# Designing a minibinder for a DUF4174 protein

The target is a DUF4174 domain-containing protein from a Rhodobacterales bacterium.

Target sequence: MLNILLITLILFGSSYDQSYGFEKKMNKIDLETYKWTKRLLVINLKSKDKEKLSYINNWLFANKCKIEDRNINIVFFKDFKNKKYKEPPFLKDFGFWLIGYDGEVKSFSLEEKFVNKIFYLIDQMPIRQQEMLMYKKKC

Starting binder sequence: QTRRRRRLRRRMLRAYRRIRRKERKSGKPISRPEVLRIIFKELMKEARRRNGPSGPEELANIASLF

Predicted complex (target, then binder):
């Protein structure tokens, strides 16, 4: 199945409904709605980079429970270029960004192996430690 | 820096206990977004009380918790 659109829909859990909301949302990249609601892993890759795409897809499949347990939403872009939008200020080029509950960039990398570090990075946050006391572990 | 971090963590724990009391009193769990906002507001309130209007440095200290 080579429909990247279908894969993107599966990979963007709760954001799936917003990704296809009438072009209007694509002209205004609205990550603000996730503030205080979800952590974000924002990804921007070249659509021709099959190795990175495959790596991320395999990682998403293998880590679904850990992603859900840490309340992470995946926001995936392909070939996004800074044009006329007021996109998030950090999204200037390709890369991988961990965004905290306050909407701020907590860590950034150019390399796909970054995704292997985000669980450790999140678990070091004091608010994550409070979450583990308040909510039942899912994995 | 250690005293400031310790103080902020204690304030988070106070907010957490207040949330638990509110849940027990109402019988209903409080949503995660509301919990996060309560904790954030409590930290901002403490910072304002001690230092006046929050400056960039204090906002960065609070942001580092989230």

All structures and effects on binding here are a model's predictions, not measurements.

## The first helix and M134

The starting binder is our first template, the best design so far. Its R20 lies against the target's M134 and hydrogen-bonds to that residue's backbone, F40 touches the target's W36, and Q1 and E58 make no steady contact. Is Q1->M/R20->L/F40->Y/E58->A likely to reinforce the interaction?

No, it likely undermines it. Y40 still meets W36, but L20 lets go of M134. Leucine lacks arginine's reach and hydrogen-bonding tip, a plausible cause, though the other replacements may contribute.

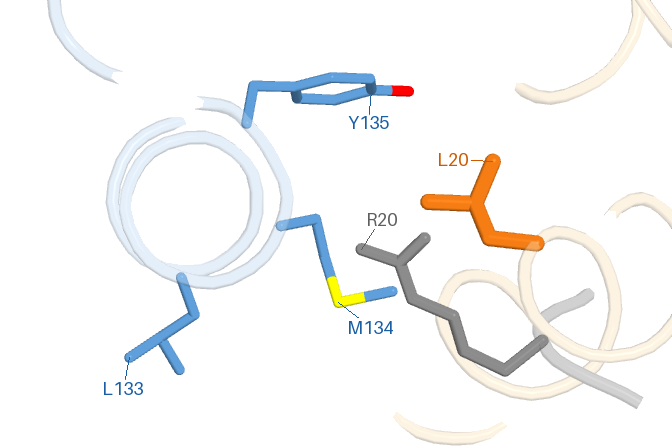
R20->L near the target's L133, M134 and Y135, with the old side chain gray, the new one orange and target residues blue. These views use one predicted model apiece and draw its polar contacts as dashes; only those that persist from model to model count as bonds in the text.

The binder's Y16 rests on the target's L133 and M134. Does the Y16->L variant gain or lose affinity?

It is predicted to lose. L16 reaches only Q130, and the binder's M12 slips off P126 and I127. Leucine seems to cover this hydrophobic patch less well than the ring.

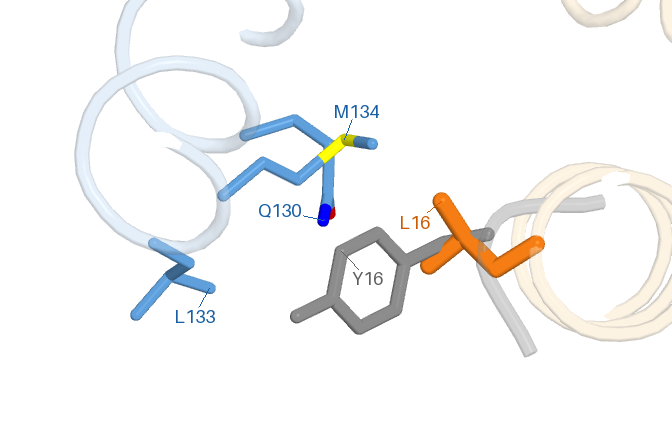
Y16->L beside the target's Q130, L133 and M134.

## The C-terminal residue and the second helix

F66 ends the binder, nestling against the target's W36, Y101 and I127 with a backbone hydrogen bond to Y101. If we make F66->L, do we lose affinity?

Yes, predicted affinity falls sharply. L66 touches W36, D102 and I127 but loses Y101, hydrogen bond included. Leucine probably fails to hold the chain end where that bond can form.

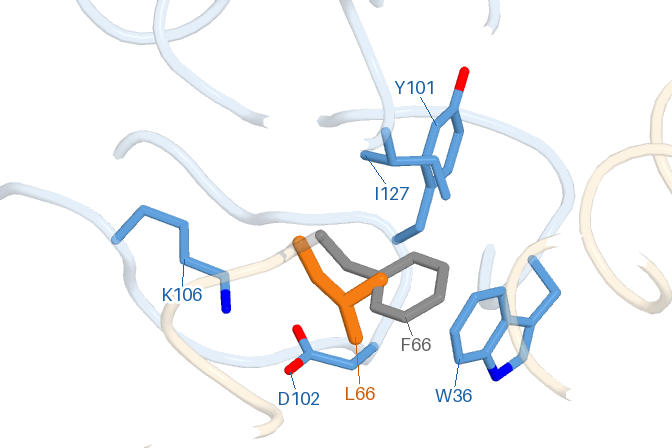
F66->L among the target's W36, Y101, D102, K106 and I127.

In the second helix, I39 leans on the target's I127. Would I39->R strengthen the interaction?

No, it likely weakens it. R39 hydrogen-bonds to Q130 but leaves I127, and the binder's V35 loses M134. A charged side chain may unsettle the hydrophobic packing here.

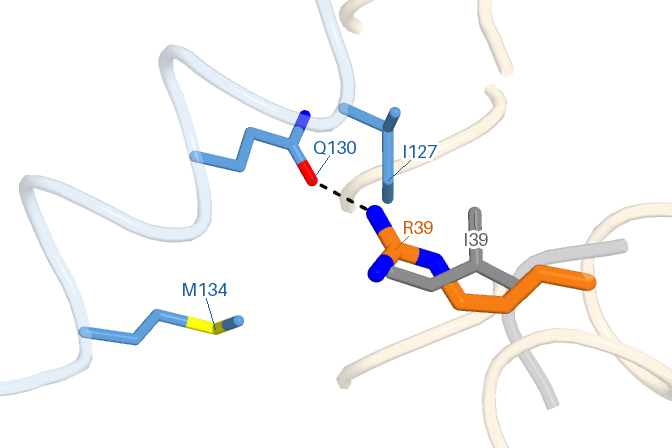
I39->R near the target's I127, Q130 and M134.

## From T37 to P126

The binder's M12 covers the target's P126, I127 and Q130, P33 touches T37, F40 touches W36, and the backbone of A63 hydrogen-bonds to K106. Does M12->L/P33->S/F40->Y/A63->R raise or lower affinity?

It raises predicted affinity, and this variant becomes the template. L12 and Y40 keep their predecessors' partners. S33 hydrogen-bonds to T37 and the backbone of W36, while R63 keeps K106 and adds salt bridges to the acidic D102 and E104. These polar contacts could explain the gain, but no replacement can be credited alone.

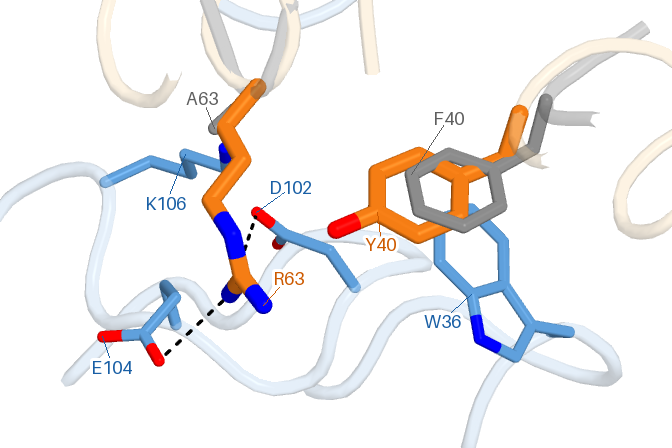
A63->R and F40->Y with the target's W36, D102, E104 and K106.

The binder's L65 sits on the target's P126, and their neighboring backbones join through a hydrogen bond from L65 to I127. Does L65->Q cost affinity?

Yes, a great deal, the model predicts. Q65 still touches P126, but the backbone bond disappears. In this pose, a hydrophobic side chain against the proline ring probably helps align the backbones.

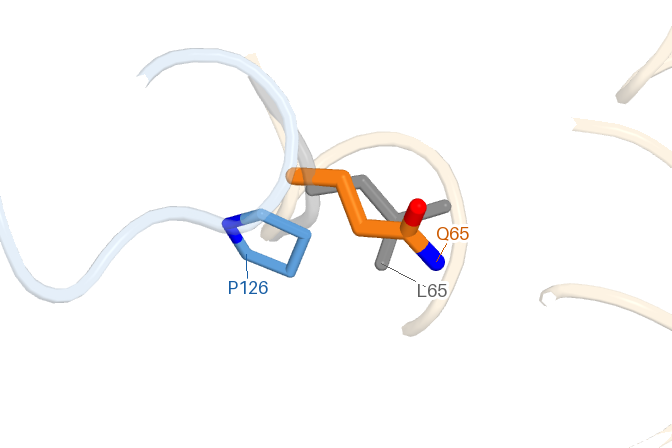
L65->Q next to the target's P126.

Nearby in the third helix, N61 has no steady contact with the target. Is N61->A likely to reinforce binding?

Yes, likely so, and it joins the template. A61 makes no steady contact either, so contacts do not explain the gain. Alanine favors helices more than asparagine does and may steady this one.

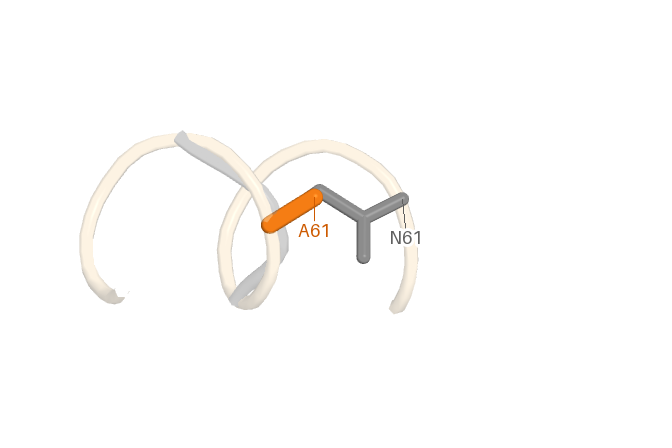
N61->A, with no target residue close enough to be drawn.

## Around W36, Y101 and I127

In this template, Y16 touches the target's I127, Q130 and M134, E23 grazes M134, and R37 lies on W36. F66 meets W36 and I127 and bonds to the backbone of Y101. Does Y16->V/E23->F/R37->F/F66->W gain or lose affinity?

It loses heavily in the prediction. V16 gives up I127, F23 finds no steady partner, and F37 stays on W36. W66 touches W36, Y101, D102 and I127 but lacks the backbone bond. As with leucine, that missing bond is a suspect, though the blame may be shared.

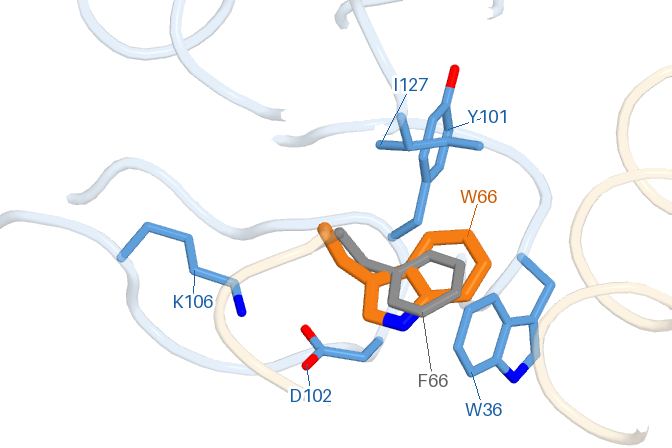
F66->W among the target's W36, Y101, D102, K106 and I127.

If we make F66->K alone, replacing the ring that lies against W36 and I127, do we lose affinity?

Yes, the predicted loss is large. The model cannot place this binder confidently, so there are no contacts to interpret. A positive charge presumably suits this largely hydrophobic site poorly.

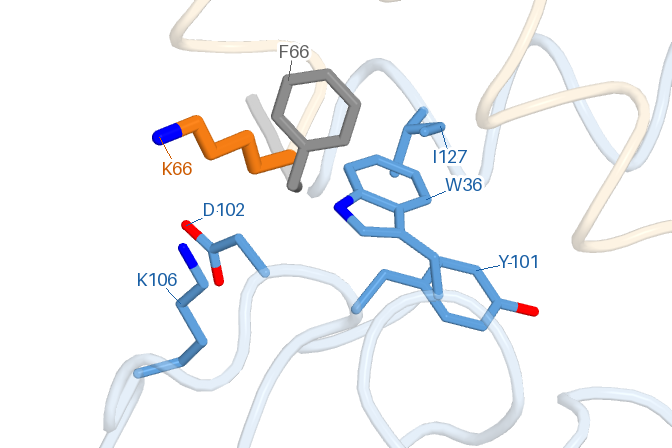
F66->K with the target's W36, Y101, D102, K106 and I127.

The binder's L65 and F66 bond to the target's backbone at I127 and Y101, Y16 spans I127, Q130 and M134, and I39 brushes I127. Is Y16->M/I39->A/L65->Q/F66->E likely to reinforce the interaction?

No, it likely leaves it about as is, and the template stays. M16 touches only M134, A39 loses contact and Q65 keeps only P126. However, the binder shifts, bringing its L8 and L12 onto W36. E66 retains the Y101 bond and adds a hydrogen bond to the backbone of I127. This arrangement may compensate for Q65, which is so costly alone.

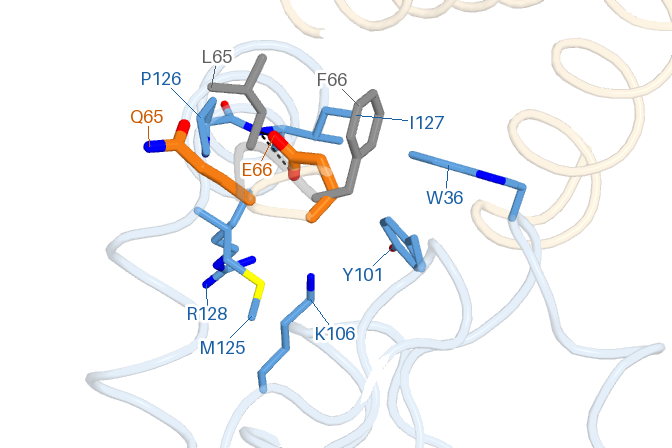
F66->E and L65->Q with the target's W36, Y101, K106 and M125 through R128.

Back on the template, L65 rests on P126 and bonds to I127. Does L65->R raise or lower affinity?

It lowers predicted affinity steeply. The binder shifts, R65 only skims M125 and P126, and the backbone bond is gone. As with glutamine alone, a polar side chain appears to loosen this anchor.

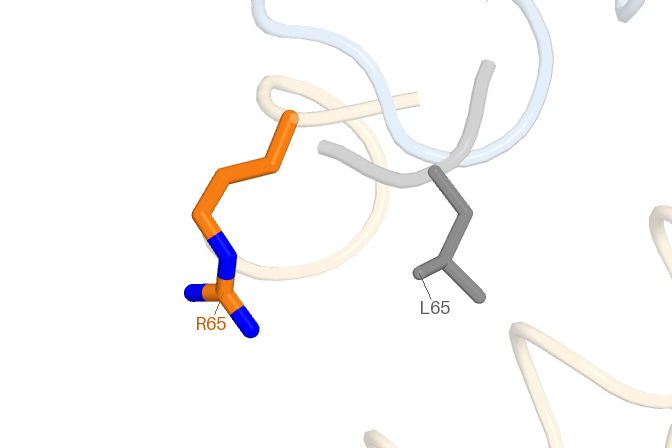
L65->R, with the old binder laid onto the new pose and no target residue close enough to be drawn.

## The face around Q130 and M134

Along the binder's first helix, R9 touches P126, L12 touches I127 and Q130, Y16 covers those two and M134, and E23 grazes M134. If we make R9->K/L12->I/Y16->H/E23->Q, do we lose affinity?

No, predicted affinity holds about level, and the template stands. K9, I12 and Q23 keep the same partners. H16 hydrogen-bonds to Q130 and lies against L133 and M134, so its ring may stand in for tyrosine's.

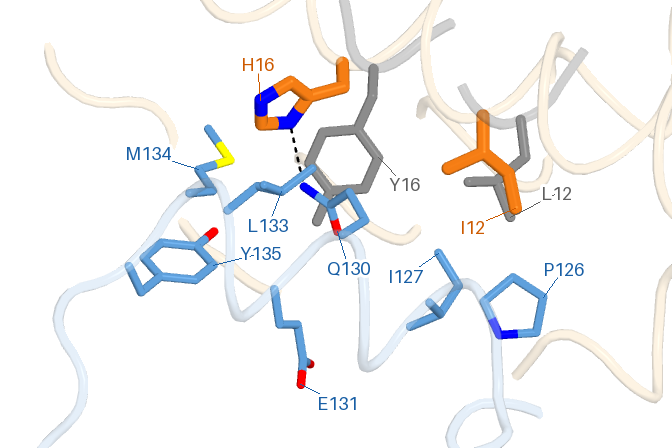
Y16->H and L12->I near the target's P126, I127, Q130, L133 and M134.

The binder's V35 has no steady target contact in this template. Would V35->I strengthen the interaction?

No, it likely changes little and is not kept. I35 just reaches M134 and Y135, apparently too lightly to matter.

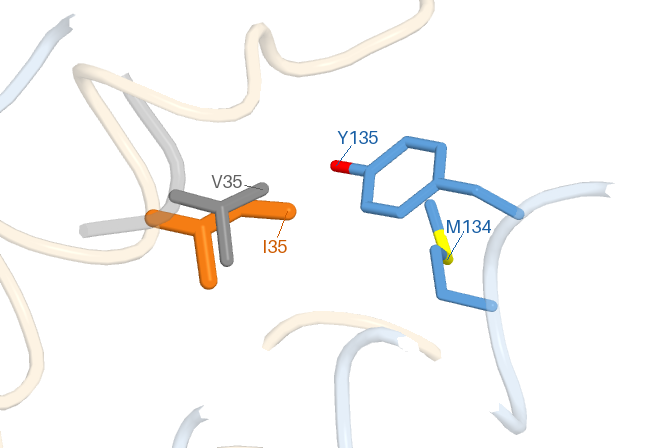
V35->I beside the target's M134 and Y135.

## P126 and W36

The binder's L65 supplies packing on P126 and the backbone bond to I127. Does L65->I gain or lose affinity?

Neither, by the prediction, so the template keeps leucine. I65 preserves both interactions, as one might expect of a similar hydrophobic side chain.

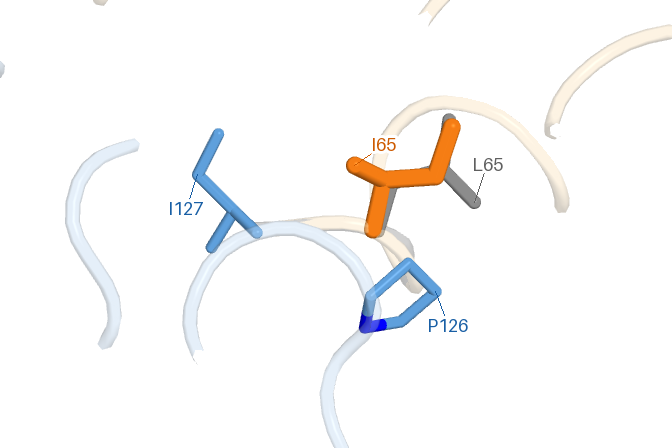
L65->I with the target's P126 and I127.

The binder's Y40 lies against the target's W36. Does Y40->F cost affinity?

No, predicted affinity is about the same, and Y40 stays. F40 makes the same contact, suggesting that the hydroxyl adds little.

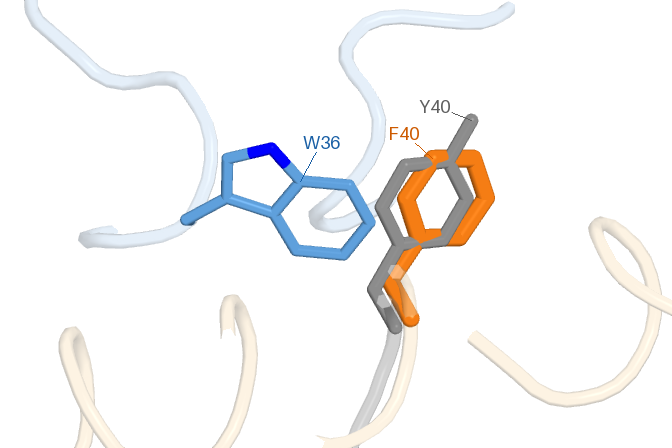
Y40->F next to the target's W36.

The binder's R37 also rests on W36. Is R37->N likely to reinforce binding?

No, it likely undermines it. N37 still touches W36, so the contacts offer no clear explanation. Arginine may cover the tryptophan better, or asparagine may weaken the helix.

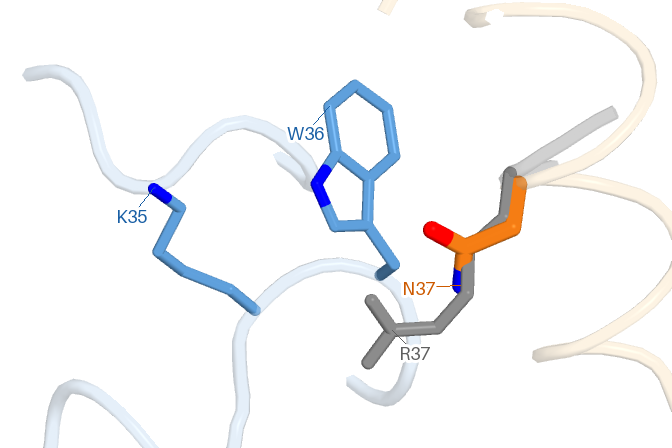
R37->N near the target's K35 and W36.

## The outer helices and the periphery

The binder's R9 and L65 touch P126, with L65 also bonded to I127. S64 grazes K106 and P126, and Y16 spans I127, Q130 and M134. Does R9->L/Y16->A/S64->I/L65->M raise or lower affinity?

It lowers predicted affinity greatly. M65 keeps leucine's interactions and I64 skims M125 and P126, but L9 and A16 both lose steady contact. The first helix's weakened hold is a likely cause, though it is not tested separately.

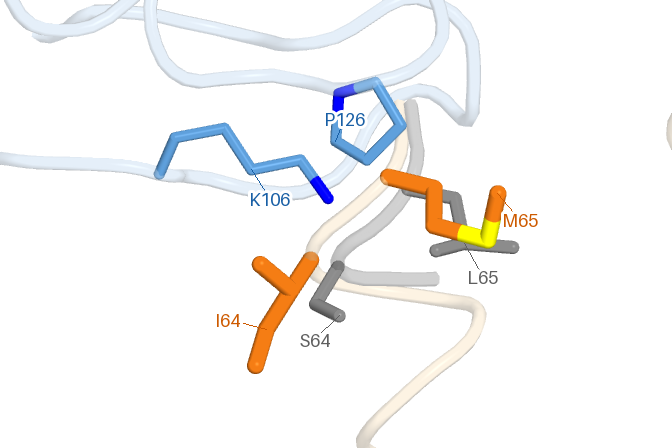
L65->M and S64->I with the target's K106 and P126.

The binder's K45 makes no steady target contact. If we make K45->R, do we lose affinity?

No, it is expected to stay about the same, and the template is unchanged. R45 keeps the charge and likewise finds no partner.

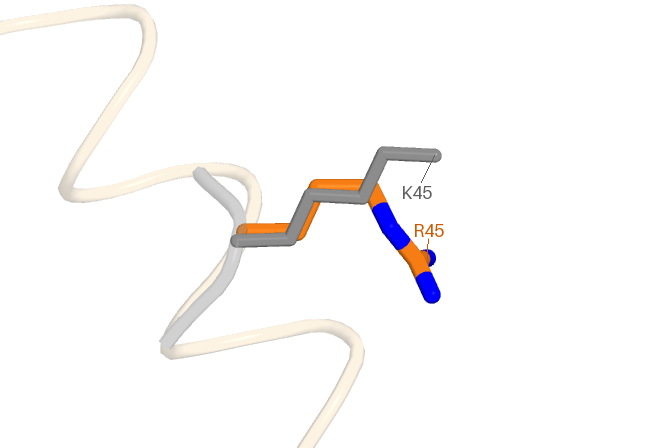
K45->R, with no target residue close enough to be drawn.

The binder's R4 and S54 have no steady target contact, L13 brushes Q130, and L65 holds P126 and I127. Is R4->A/L13->K/S54->P/L65->I likely to reinforce the interaction?

Yes, likely so, and this variant becomes the template. The new residues keep much the same contacts. F66 gains packing on Y101 and D102, while R63 loses its salt bridges. Since L65->I alone is neutral, the gain probably involves the other replacements, perhaps through P54 stiffening a loop.

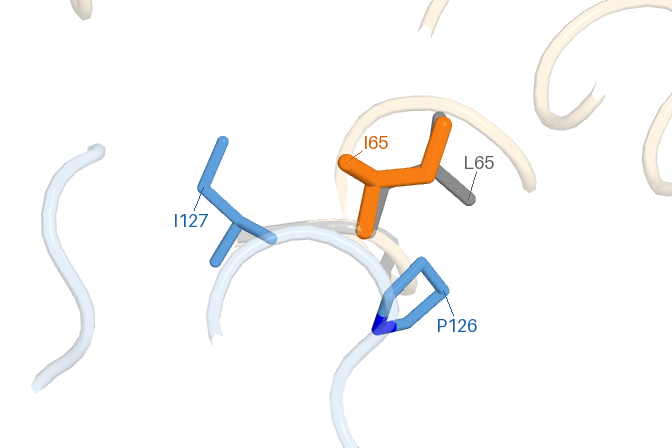
L65->I against the target's P126 and I127.

## What the target wants

That last template is the best design overall, with a confidently modelled interface and far better predicted binding than the start. It carries R4->A/M12->L/L13->K/P33->S/F40->Y/S54->P/N61->A/A63->R/L65->I.

Final binder sequence: QTRARRRLRRRLKRAYRRIRRKERKSGKPISRSEVLRIIYKELMKEARRRNGPPGPEELAAIRSIF

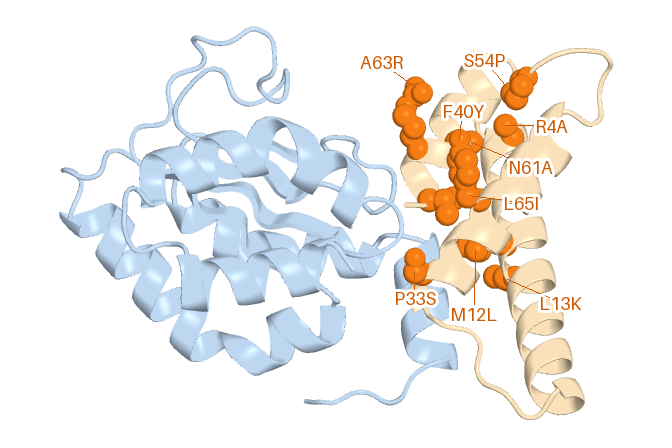
The final complex, with the target pale blue, the binder pale orange and side chains that differ from the start as orange spheres.

Above all, the predictions favor a binder C-terminus that hydrogen-bonds to the target's backbone at I127 and Y101. Leucine or isoleucine at binder position 65 and phenylalanine at 66 support this. They disfavor glutamine or arginine at 65 and leucine or lysine at 66, with tryptophan also suspect. Q65 with E66 is tolerated only in a shifted pose with further replacements.

On the first helix, they favor a hydrophobic residue at 12 against the target's P126, I127 and Q130, and a ring at 16 reaching M134. R9 and R20 are worth keeping, and leucine at 16 is best avoided.

On the second helix, the favored design surrounds the target's W36 with L36, R37 and an aromatic residue at 40, while S33 hydrogen-bonds to T37 and R32 pairs with E131. Asparagine at 37 and arginine at 39 are disfavored. R63's salt bridges appear dispensable, whereas alanine at 61 improves predicted binding without touching the target.